A helical minibinder against ribosome hibernation promoting factor

The target is ribosome hibernation promoting factor from Bacteroidota. Every structure and binding effect described here is a computational prediction, not a measurement.

Target sequence: MNVQIQSVKFDADSKLIEFVEHKLNKLDRFAERATGADVILKLDKDFEKGNKVATVTIHVPGEELVAECRAKTFEEAIDETIEALKRQIEKFKEKCCAK

Starting binder, 93 residues: SILKKRIIEALRKVQSPKAMEETQKNIDRLLRKFDKIAKEPSKKRRIEDYEDAVLAFLYKVEFGGYKSYEKSEKFAKMAFKAIKEYADELANN

Predicted starting complex, target first:
Amino acid sequence: MNVQIQSVKFDADSKLIEFVEHKLNKLDRFAERATGADVILKLDKDFEKGNKVATVTIHVPGEELVAECRAKTFEEAIDETIEALKRQIEKFKEKCCAK
Amino acid sequence: SILKKRIIEALRKVQSPKAMEETQKNIDRLLRKFDKIAKEPSKKRRIEDYEDAVLAFLYKVEFGGYKSYEKSEKFAKMAFKAIKEYADELANN
């Protein structure tokens, strides 16, 4: 699947970019009908629950699946968004199989 | 400058002398960015741009990578508050 990563108003290091690409490429095998993913990484000024925010949009036929999580590291935020997206992918698969 | 001294003082509590050398380069970049932000005529945009610059700076100087949560979080909160207070003074002047 095609992965695009954007960091908003900061420069994400190469190890973080590689981590995100790796995690989304693994998700590709779970989401066989996904054509692409857009990842947005943001830094927030509220540190209480962590200031690293990740939003992931997965493009599937006929719709977009979106999840957003915040954490103390981008890696944790990405892992949490992927788990939320897996649940959405399961629902998408159910809709496709019921027809 | 007074801002540079404040930032160095806050960071000496949490960084080694070797880490401070790289951090001083990042402080100099932040201060140059502050000089550019000060030229923005909109107070609202200046405040937003100062906050964004401080957040990006803290990301660069963050201690210990993704496995060093406790010290990195405390450092980020303390540094952001101190630097933001100074940036607010600049935006109001």

The starting design meets the target with its third and fourth helices. On helix 3, Leu55 lies against target Leu43, Asp44, Lys45 and Phe47, and Ala56 against target Phe10. Binder Tyr59 nestles among target Phe10, Ala12, Leu43 and Phe74 and hydrogen-bonds to target Asp13. Binder Glu51, Asp52 and Glu62 form salt bridges with target Lys45, Lys9 and Lys52, respectively. On helix 4, Ala76, Lys77 and Phe80 gather around target Phe47, a loop residue, while Glu73 pairs with target Lys72.

1. The first round changes binder leucine 55 to tyrosine and lysine 77 to isoleucine. Both old residues touch target Phe47, and the leucine also covers target Leu43 through Lys45. If these edits are applied, predicted binding goes down sharply. No reliable pose emerges. A bulky ring may not fit the leucine's place, though either edit could be responsible.

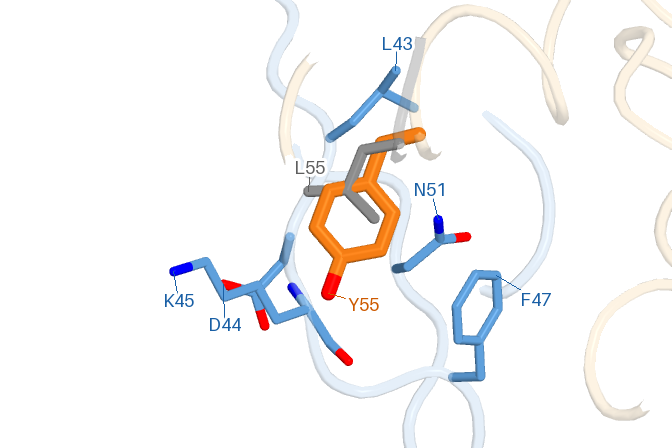
Leucine 55 to tyrosine, with the old side chain gray, the new one orange, and target Leu43, Asp44, Lys45, Phe47 and Asn51 blue. Dashes in these pictures mark polar contacts in a single prediction; the text counts only contacts that most of the models share.

2. Proline 17 to glutamate, in helix 2, comes with tyrosine 66 to asparagine, in a loop. Neither old residue keeps contact with the target. The computed consequence is that binding holds about level. The new residues also stay clear of the target, which probably explains the indifference, and the starting design remains the running best.

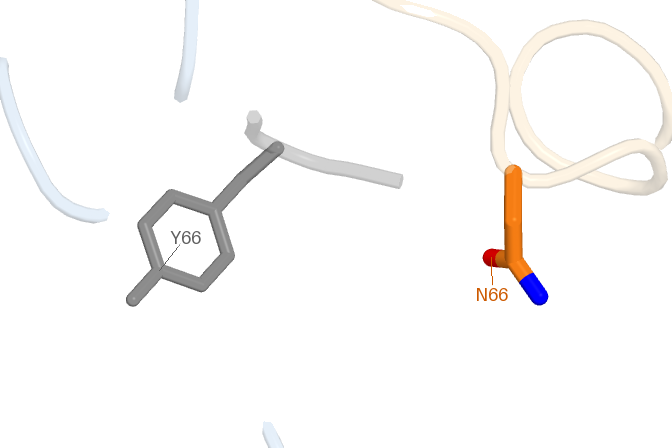
Tyrosine 66 to asparagine, with the old binder laid onto the new pose and no target residue near enough to draw.

3. Lysine 77 to tyrosine alters one of the helix 4 residues resting on target Phe47. This binder should bind about as avidly as the running best. The tyrosine only grazes that ring, so it apparently adds no useful aromatic packing, and it is not kept.

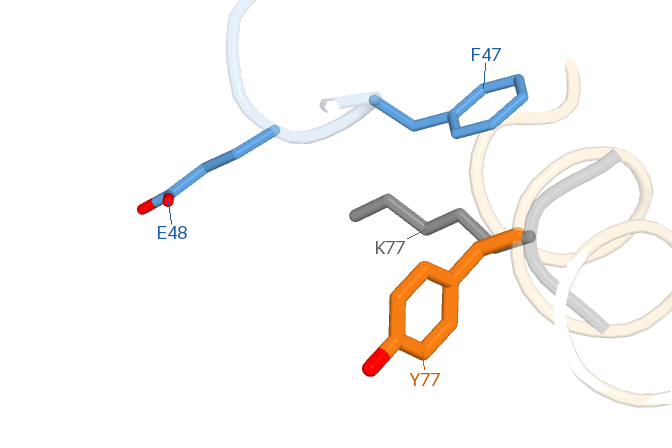
Lysine 77 to tyrosine, beside target Phe47 and Glu48.

4. Leucine 58 to isoleucine, in helix 3, accompanies alanine 76 to glycine. The leucine has no lasting target contact, while the alanine rests on target Phe47. If both edits are made, predicted binding goes up, and this design becomes the running best. Ile58 now meets target Phe47, Gly76 only brushes it, and binder Lys77 gains packing against target Glu48. The target loop may settle better against the reshaped surface, but the credit cannot be divided.

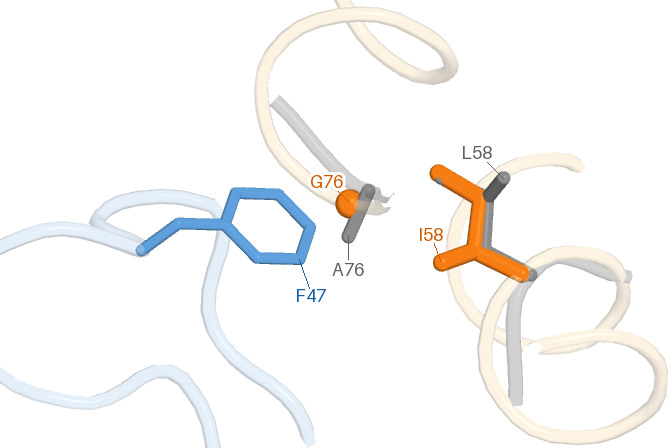
Alanine 76 to glycine and leucine 58 to isoleucine, around target Phe47.

5. Glutamate 62 to arginine and glutamate 73 to alanine replace the partners of target Lys52 and Lys72. The modelled consequence is that binding worsens greatly. Arg62 pairs with target Asp13 instead, and Ala73 hardly reaches target Phe47. The new salt bridge seems not to repay the loss of the original pairings.

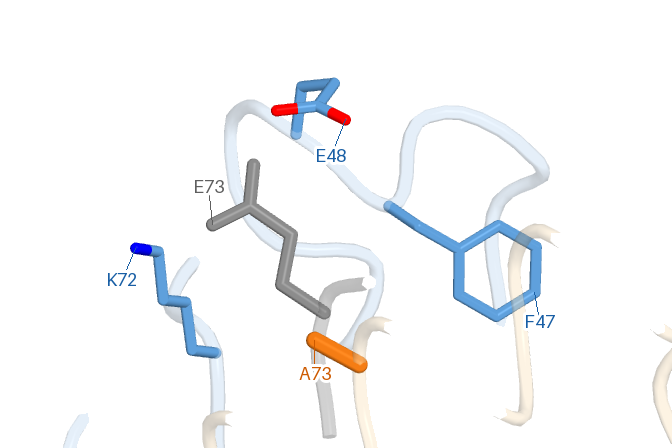
Glutamate 73 to alanine, with target Phe47, Glu48 and Lys72.

6. The same partners of target Lys52 and Lys72 change again, glutamate 62 to phenylalanine and glutamate 73 to methionine. This binder is expected to bind less avidly than the running best. Met73 leans on target Phe47, Phe62 finds no stable partner, and binder Tyr59 loses target Ala12 and the Asp13 backbone. Hydrophobic side chains appear to be poor substitutes for this pair of acids.

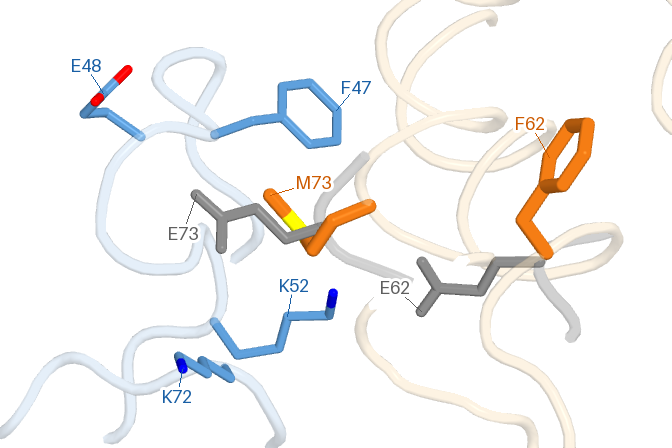
Glutamate 73 to methionine and glutamate 62 to phenylalanine, with target Phe47, Glu48, Lys52 and Lys72.

7. Glutamate 51 to asparagine and alanine 56 to valine alter the residues facing target Lys45 and Phe10, respectively. If they are applied, computed binding goes down. Asn51 makes no lasting contact, Val56 still touches target Phe10, and binder Tyr59 again loses target Ala12 and the Asp13 backbone. The missing salt bridge may matter, or the larger valine may displace the tyrosine a helical turn away.

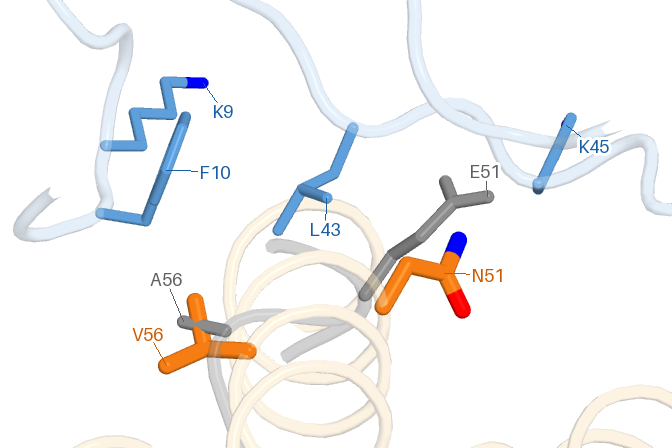
Alanine 56 to valine and glutamate 51 to asparagine, with target Lys9, Phe10, Leu43 and Lys45.

8. Glutamate 62 to arginine and lysine 77 to glutamate reverse the charges paired with target Lys52 and Glu48. The predicted result is that binding worsens. Arg62 has no steady partner, Glu77 keeps only its contact with target Phe47, and binder Ile58 leaves that ring. The loss of complementary charges is a likely cause.

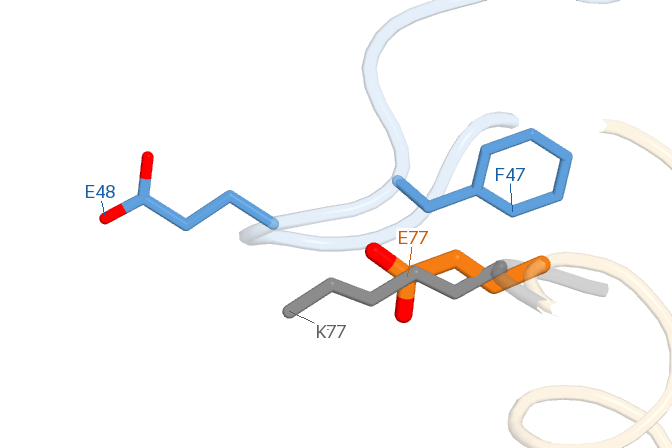
Lysine 77 to glutamate, beside target Phe47 and Glu48.

9. Leucine 55 to glycine comes with phenylalanine 80 to tryptophan. Both old side chains lie against the target stretch from Leu43 to Phe47. This binder is expected to bind far less avidly than the running best. It cannot be placed on the target with confidence. Glycine probably leaves a cavity and loosens the helix, although the larger tryptophan may also interfere.

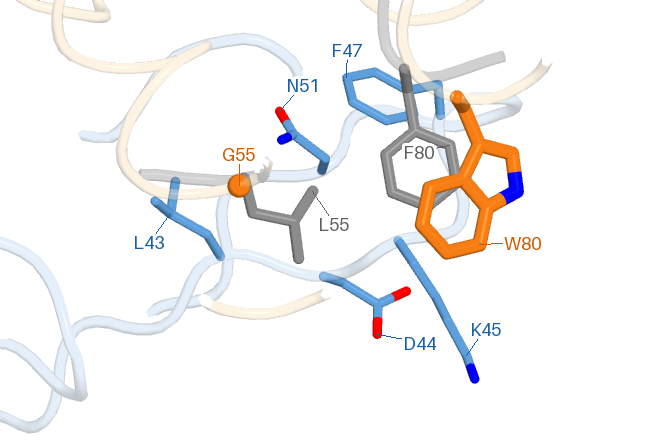
Leucine 55 to glycine and phenylalanine 80 to tryptophan, with target Leu43, Asp44, Lys45, Phe47 and Asn51.

10. Isoleucine 58 to phenylalanine accompanies tyrosine 59 to glutamate. The isoleucine touches target Phe47, and the tyrosine covers the patch around target Phe10, Leu43 and Phe74. If these edits are made, modelled binding falls steeply. The pose becomes uncertain. Putting a charge on a hydrophobic patch is plausibly the main cost, but crowding at position 58 cannot be excluded.

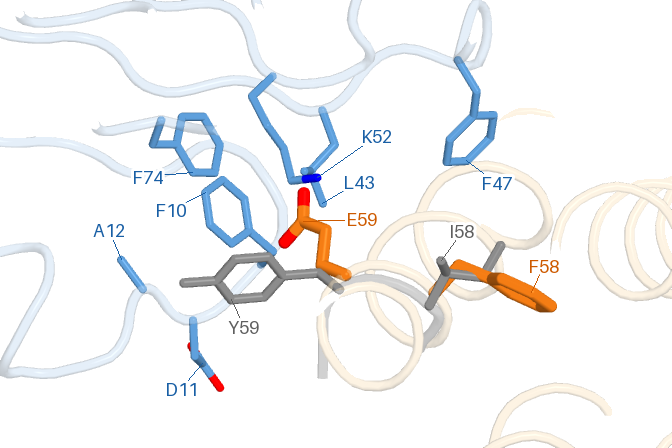
Tyrosine 59 to glutamate and isoleucine 58 to phenylalanine, laid onto the earlier pose, with target Phe10, Asp11, Ala12, Leu43, Phe47, Lys52 and Phe74.

11. Phenylalanine 63 to arginine, in helix 3, joins glutamate 70 to aspartate, in helix 4. Neither old residue engages the target steadily. The computed consequence is that binding improves, and both edits enter the running best. Arg63 bridges to target Asp13 and Glu75, while Asp70 stays unengaged and binder Glu51 loses its salt bridge to target Lys45. Matching the acidic pair is the likelier source of the gain.

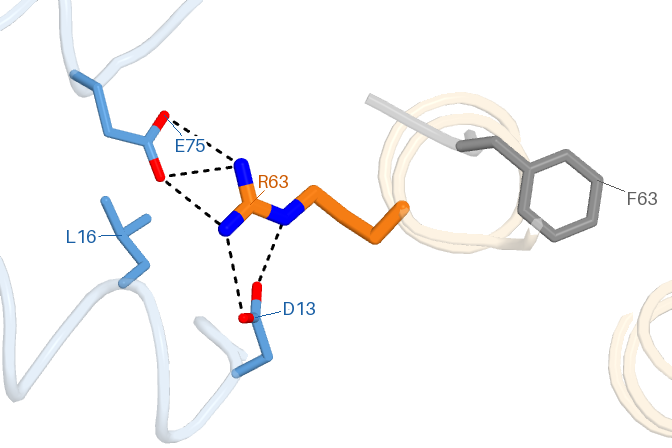
Phenylalanine 63 to arginine, with the old binder laid onto the new pose, near target Asp13, Leu16 and Glu75.

12. Glutamate 73 to lysine replaces the partner of target Lys72, and glycine 76 to alanine restores a methyl group beside target Phe47. This binder should bind about as avidly as the running best, which stays. Lys73 pairs with target Glu48 and both new residues meet target Phe47, but binder Tyr59 loses its hydrogen bonds to target Asp13. Gains and losses seem to cancel.

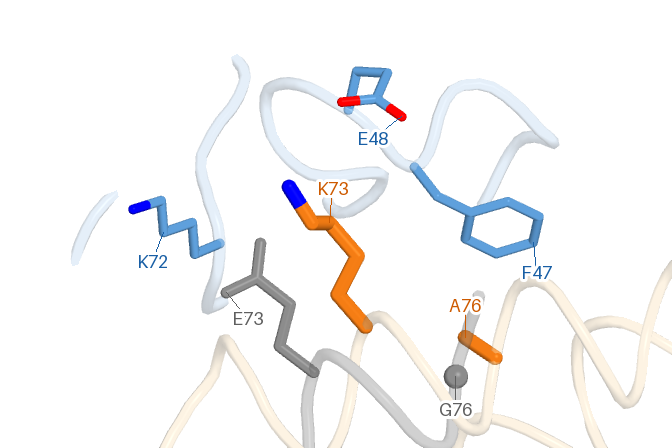
Glutamate 73 to lysine and glycine 76 to alanine, with target Phe47, Glu48 and Lys72.

13. Glutamate 62 to proline and arginine 63 to lysine change neighbors that pair with target Lys52 and with target Asp13 and Glu75. If they are applied, predicted binding drops sharply. No dependable pose remains. Lysine preserves the positive charge, so suspicion falls mainly on proline, which removes an acid and tends to break helices.

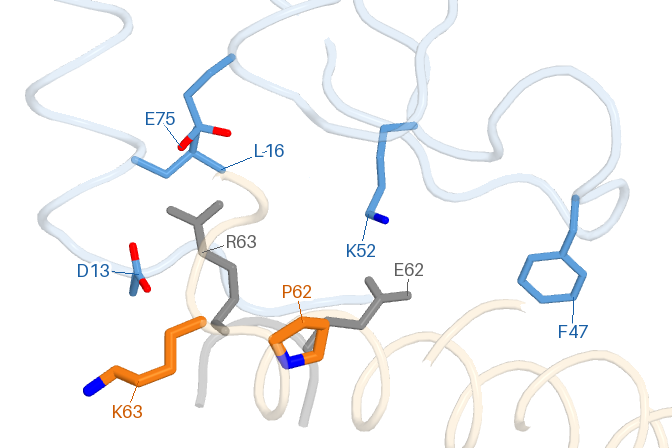
Arginine 63 to lysine and glutamate 62 to proline, with target Asp13, Leu16, Phe47, Lys52 and Glu75.

14. Arginine 63 to asparagine replaces the partner of target Asp13 and Glu75, while glycine 76 to isoleucine enlarges a residue that skims target Phe47. In the prediction, binding worsens. Asn63 scarcely reaches target Asp13, Ile76 still only skims the ring, and binder Tyr59 loses its hydrogen bonds. A short, neutral amide probably cannot serve the acidic pair.

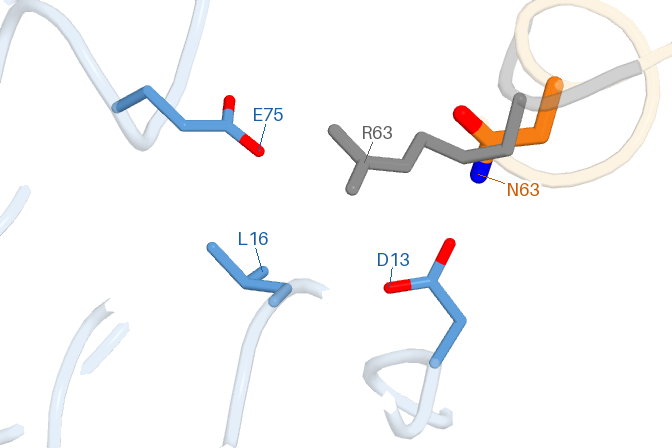
Arginine 63 to asparagine, near target Asp13, Leu16 and Glu75.

15. Leucine 55 to lysine comes with lysine 77 to tryptophan. The leucine covers target Leu43, Asp44 and Phe47, and the old lysine pairs with target Glu48. This binder is predicted to bind far less avidly than the running best. Lys55 keeps only target Leu43, adding a hydrogen bond to its backbone, and Trp77 trades the salt bridge for contact with target Phe47. Partly burying a charge at position 55 may compound that lost pairing.

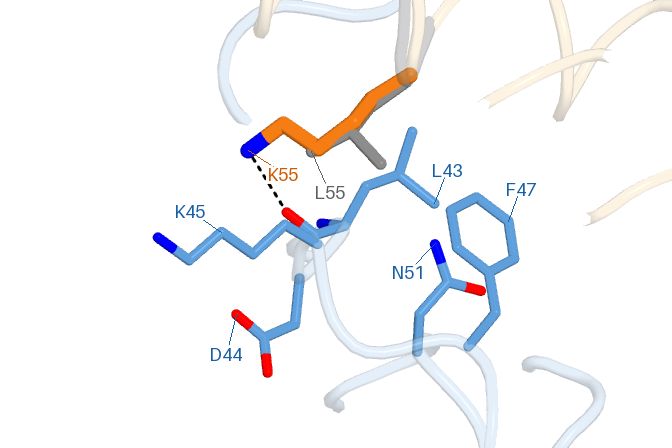
Leucine 55 to lysine, with target Leu43, Asp44, Lys45, Phe47 and Asn51.

16. Arginine 63 to glutamine again alters the partner of target Asp13 and Glu75, while leucine 90 to methionine lies off the interface in helix 4. If both are applied, computed binding goes down. Gln63 merely brushes target Asp13, and binder Tyr59 loses its hydrogen bonds there. Since Met90 stays clear of the target, the missing charge is the probable cause.

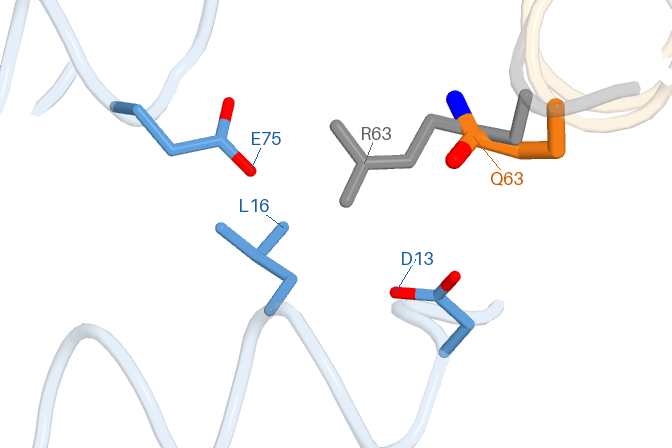
Arginine 63 to glutamine, near target Asp13, Leu16 and Glu75.

17. Lysine 67 to leucine changes a residue with no lasting target contact, in the loop joining helices 3 and 4. The modelled consequence is that binding improves greatly, giving a new running best. Leu67 is no more engaged than the lysine was. Binder Glu51 and Leu55 regain target Lys45, while Leu55 and Ile58 leave target Phe47. These shifts do not clearly explain so large a gain; leucine may help set the two helices in place.

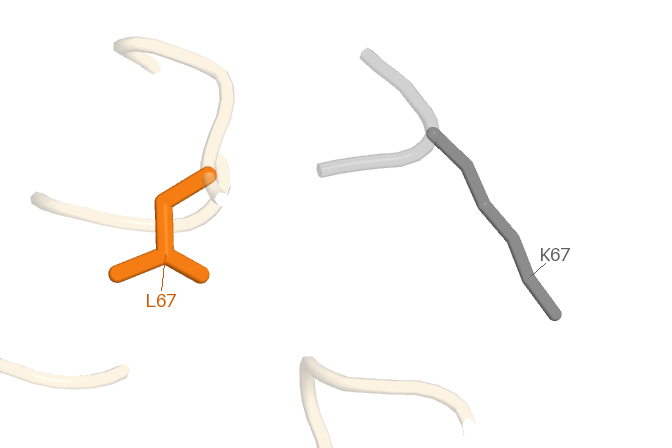
Lysine 67 to leucine, with the old binder laid onto the new pose and no target residue near enough to draw.

18. Leucine 55 to arginine accompanies tyrosine 69 to phenylalanine. The leucine lies on target Leu43 through Lys45. The tyrosine, in helix 4, touches target Phe47 and Lys72 and hydrogen-bonds to the backbone of target Phe47, Gly50 and Asn51. This binder is expected to bind far less avidly than the running best. Both new residues still pack, but the hydrogen bonds vanish with the hydroxyl. That loss, the charge at position 55, or both may be responsible.

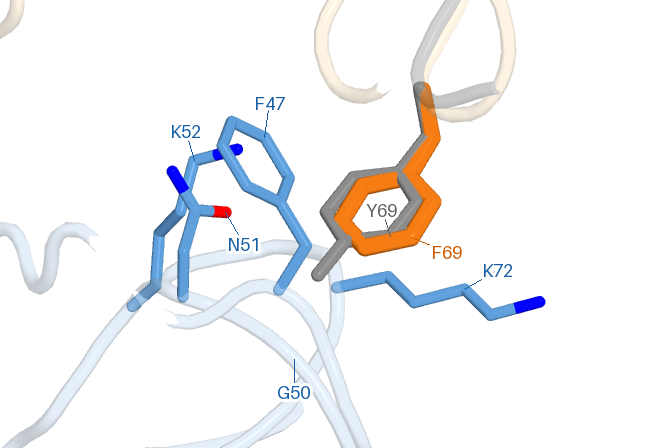
Tyrosine 69 to phenylalanine, with target Phe47, Gly50, Asn51, Lys52 and Lys72.

19. Tyrosine 69 to threonine shortens the residue bonded to the target loop, and phenylalanine 80 to tyrosine alters a ring resting on target Lys45. If they are applied, predicted binding goes down. Tyr80 adds contact with target Phe47, but Thr69 only grazes target Lys72. Its hydroxyl presumably sits too close to the helix to reach the loop.

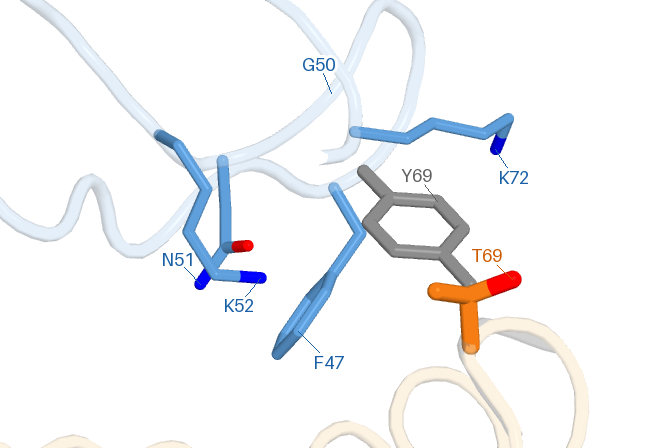
Tyrosine 69 to threonine, with target Phe47, Gly50, Asn51, Lys52 and Lys72.

The best design overall is that of round 17. It carries leucine 58 to isoleucine, phenylalanine 63 to arginine, lysine 67 to leucine, glutamate 70 to aspartate and alanine 76 to glycine. It is predicted to bind far better than the start, with a confidently modelled interface.

Final binder: SILKKRIIEALRKVQSPKAMEETQKNIDRLLRKFDKIAKEPSKKRRIEDYEDAVLAFIYKVERGGYLSYDKSEKFGKMAFKAIKEYADELANN

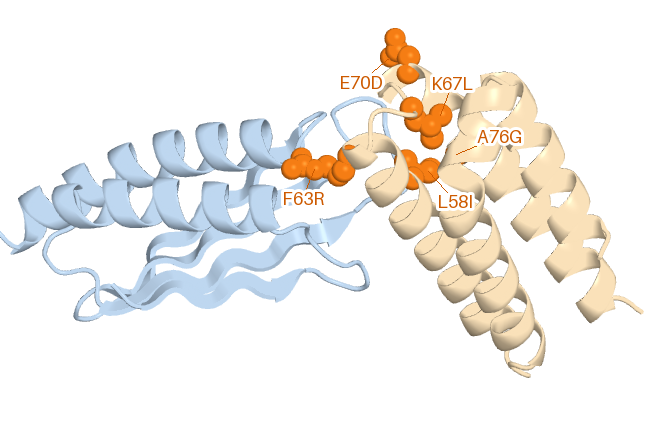
The final complex, with the target pale blue, the binder pale orange, and side chains that differ from the start as orange spheres.

The predictions favor a binder centered on Leu55, against target Leu43 through Lys45, and Tyr59, against target Phe10, Ala12, Leu16, Leu43 and Phe74 with hydrogen bonds to Asp13. They also favor tyrosine at position 69, whose reach and hydroxyl suit the backbone of the target's Phe47 loop. Around this center they prefer acids at 51 and 62, facing target Lys45 and Lys52, and arginine at 63, facing target Asp13 and Glu75. Binder Asp52, never edited, pairs with target Lys9. Leucine at loop position 67 gives the only gain traceable to a single edit, despite having no steady target contact.

Positions 73 and 77 appear more tolerant. Although the evidence comes from paired edits, the predictions disfavor glycine, tyrosine or a positive charge at 55, an acid at 59, proline or other replacements for the acid at 62, neutral amides at 63, and phenylalanine or threonine at 69.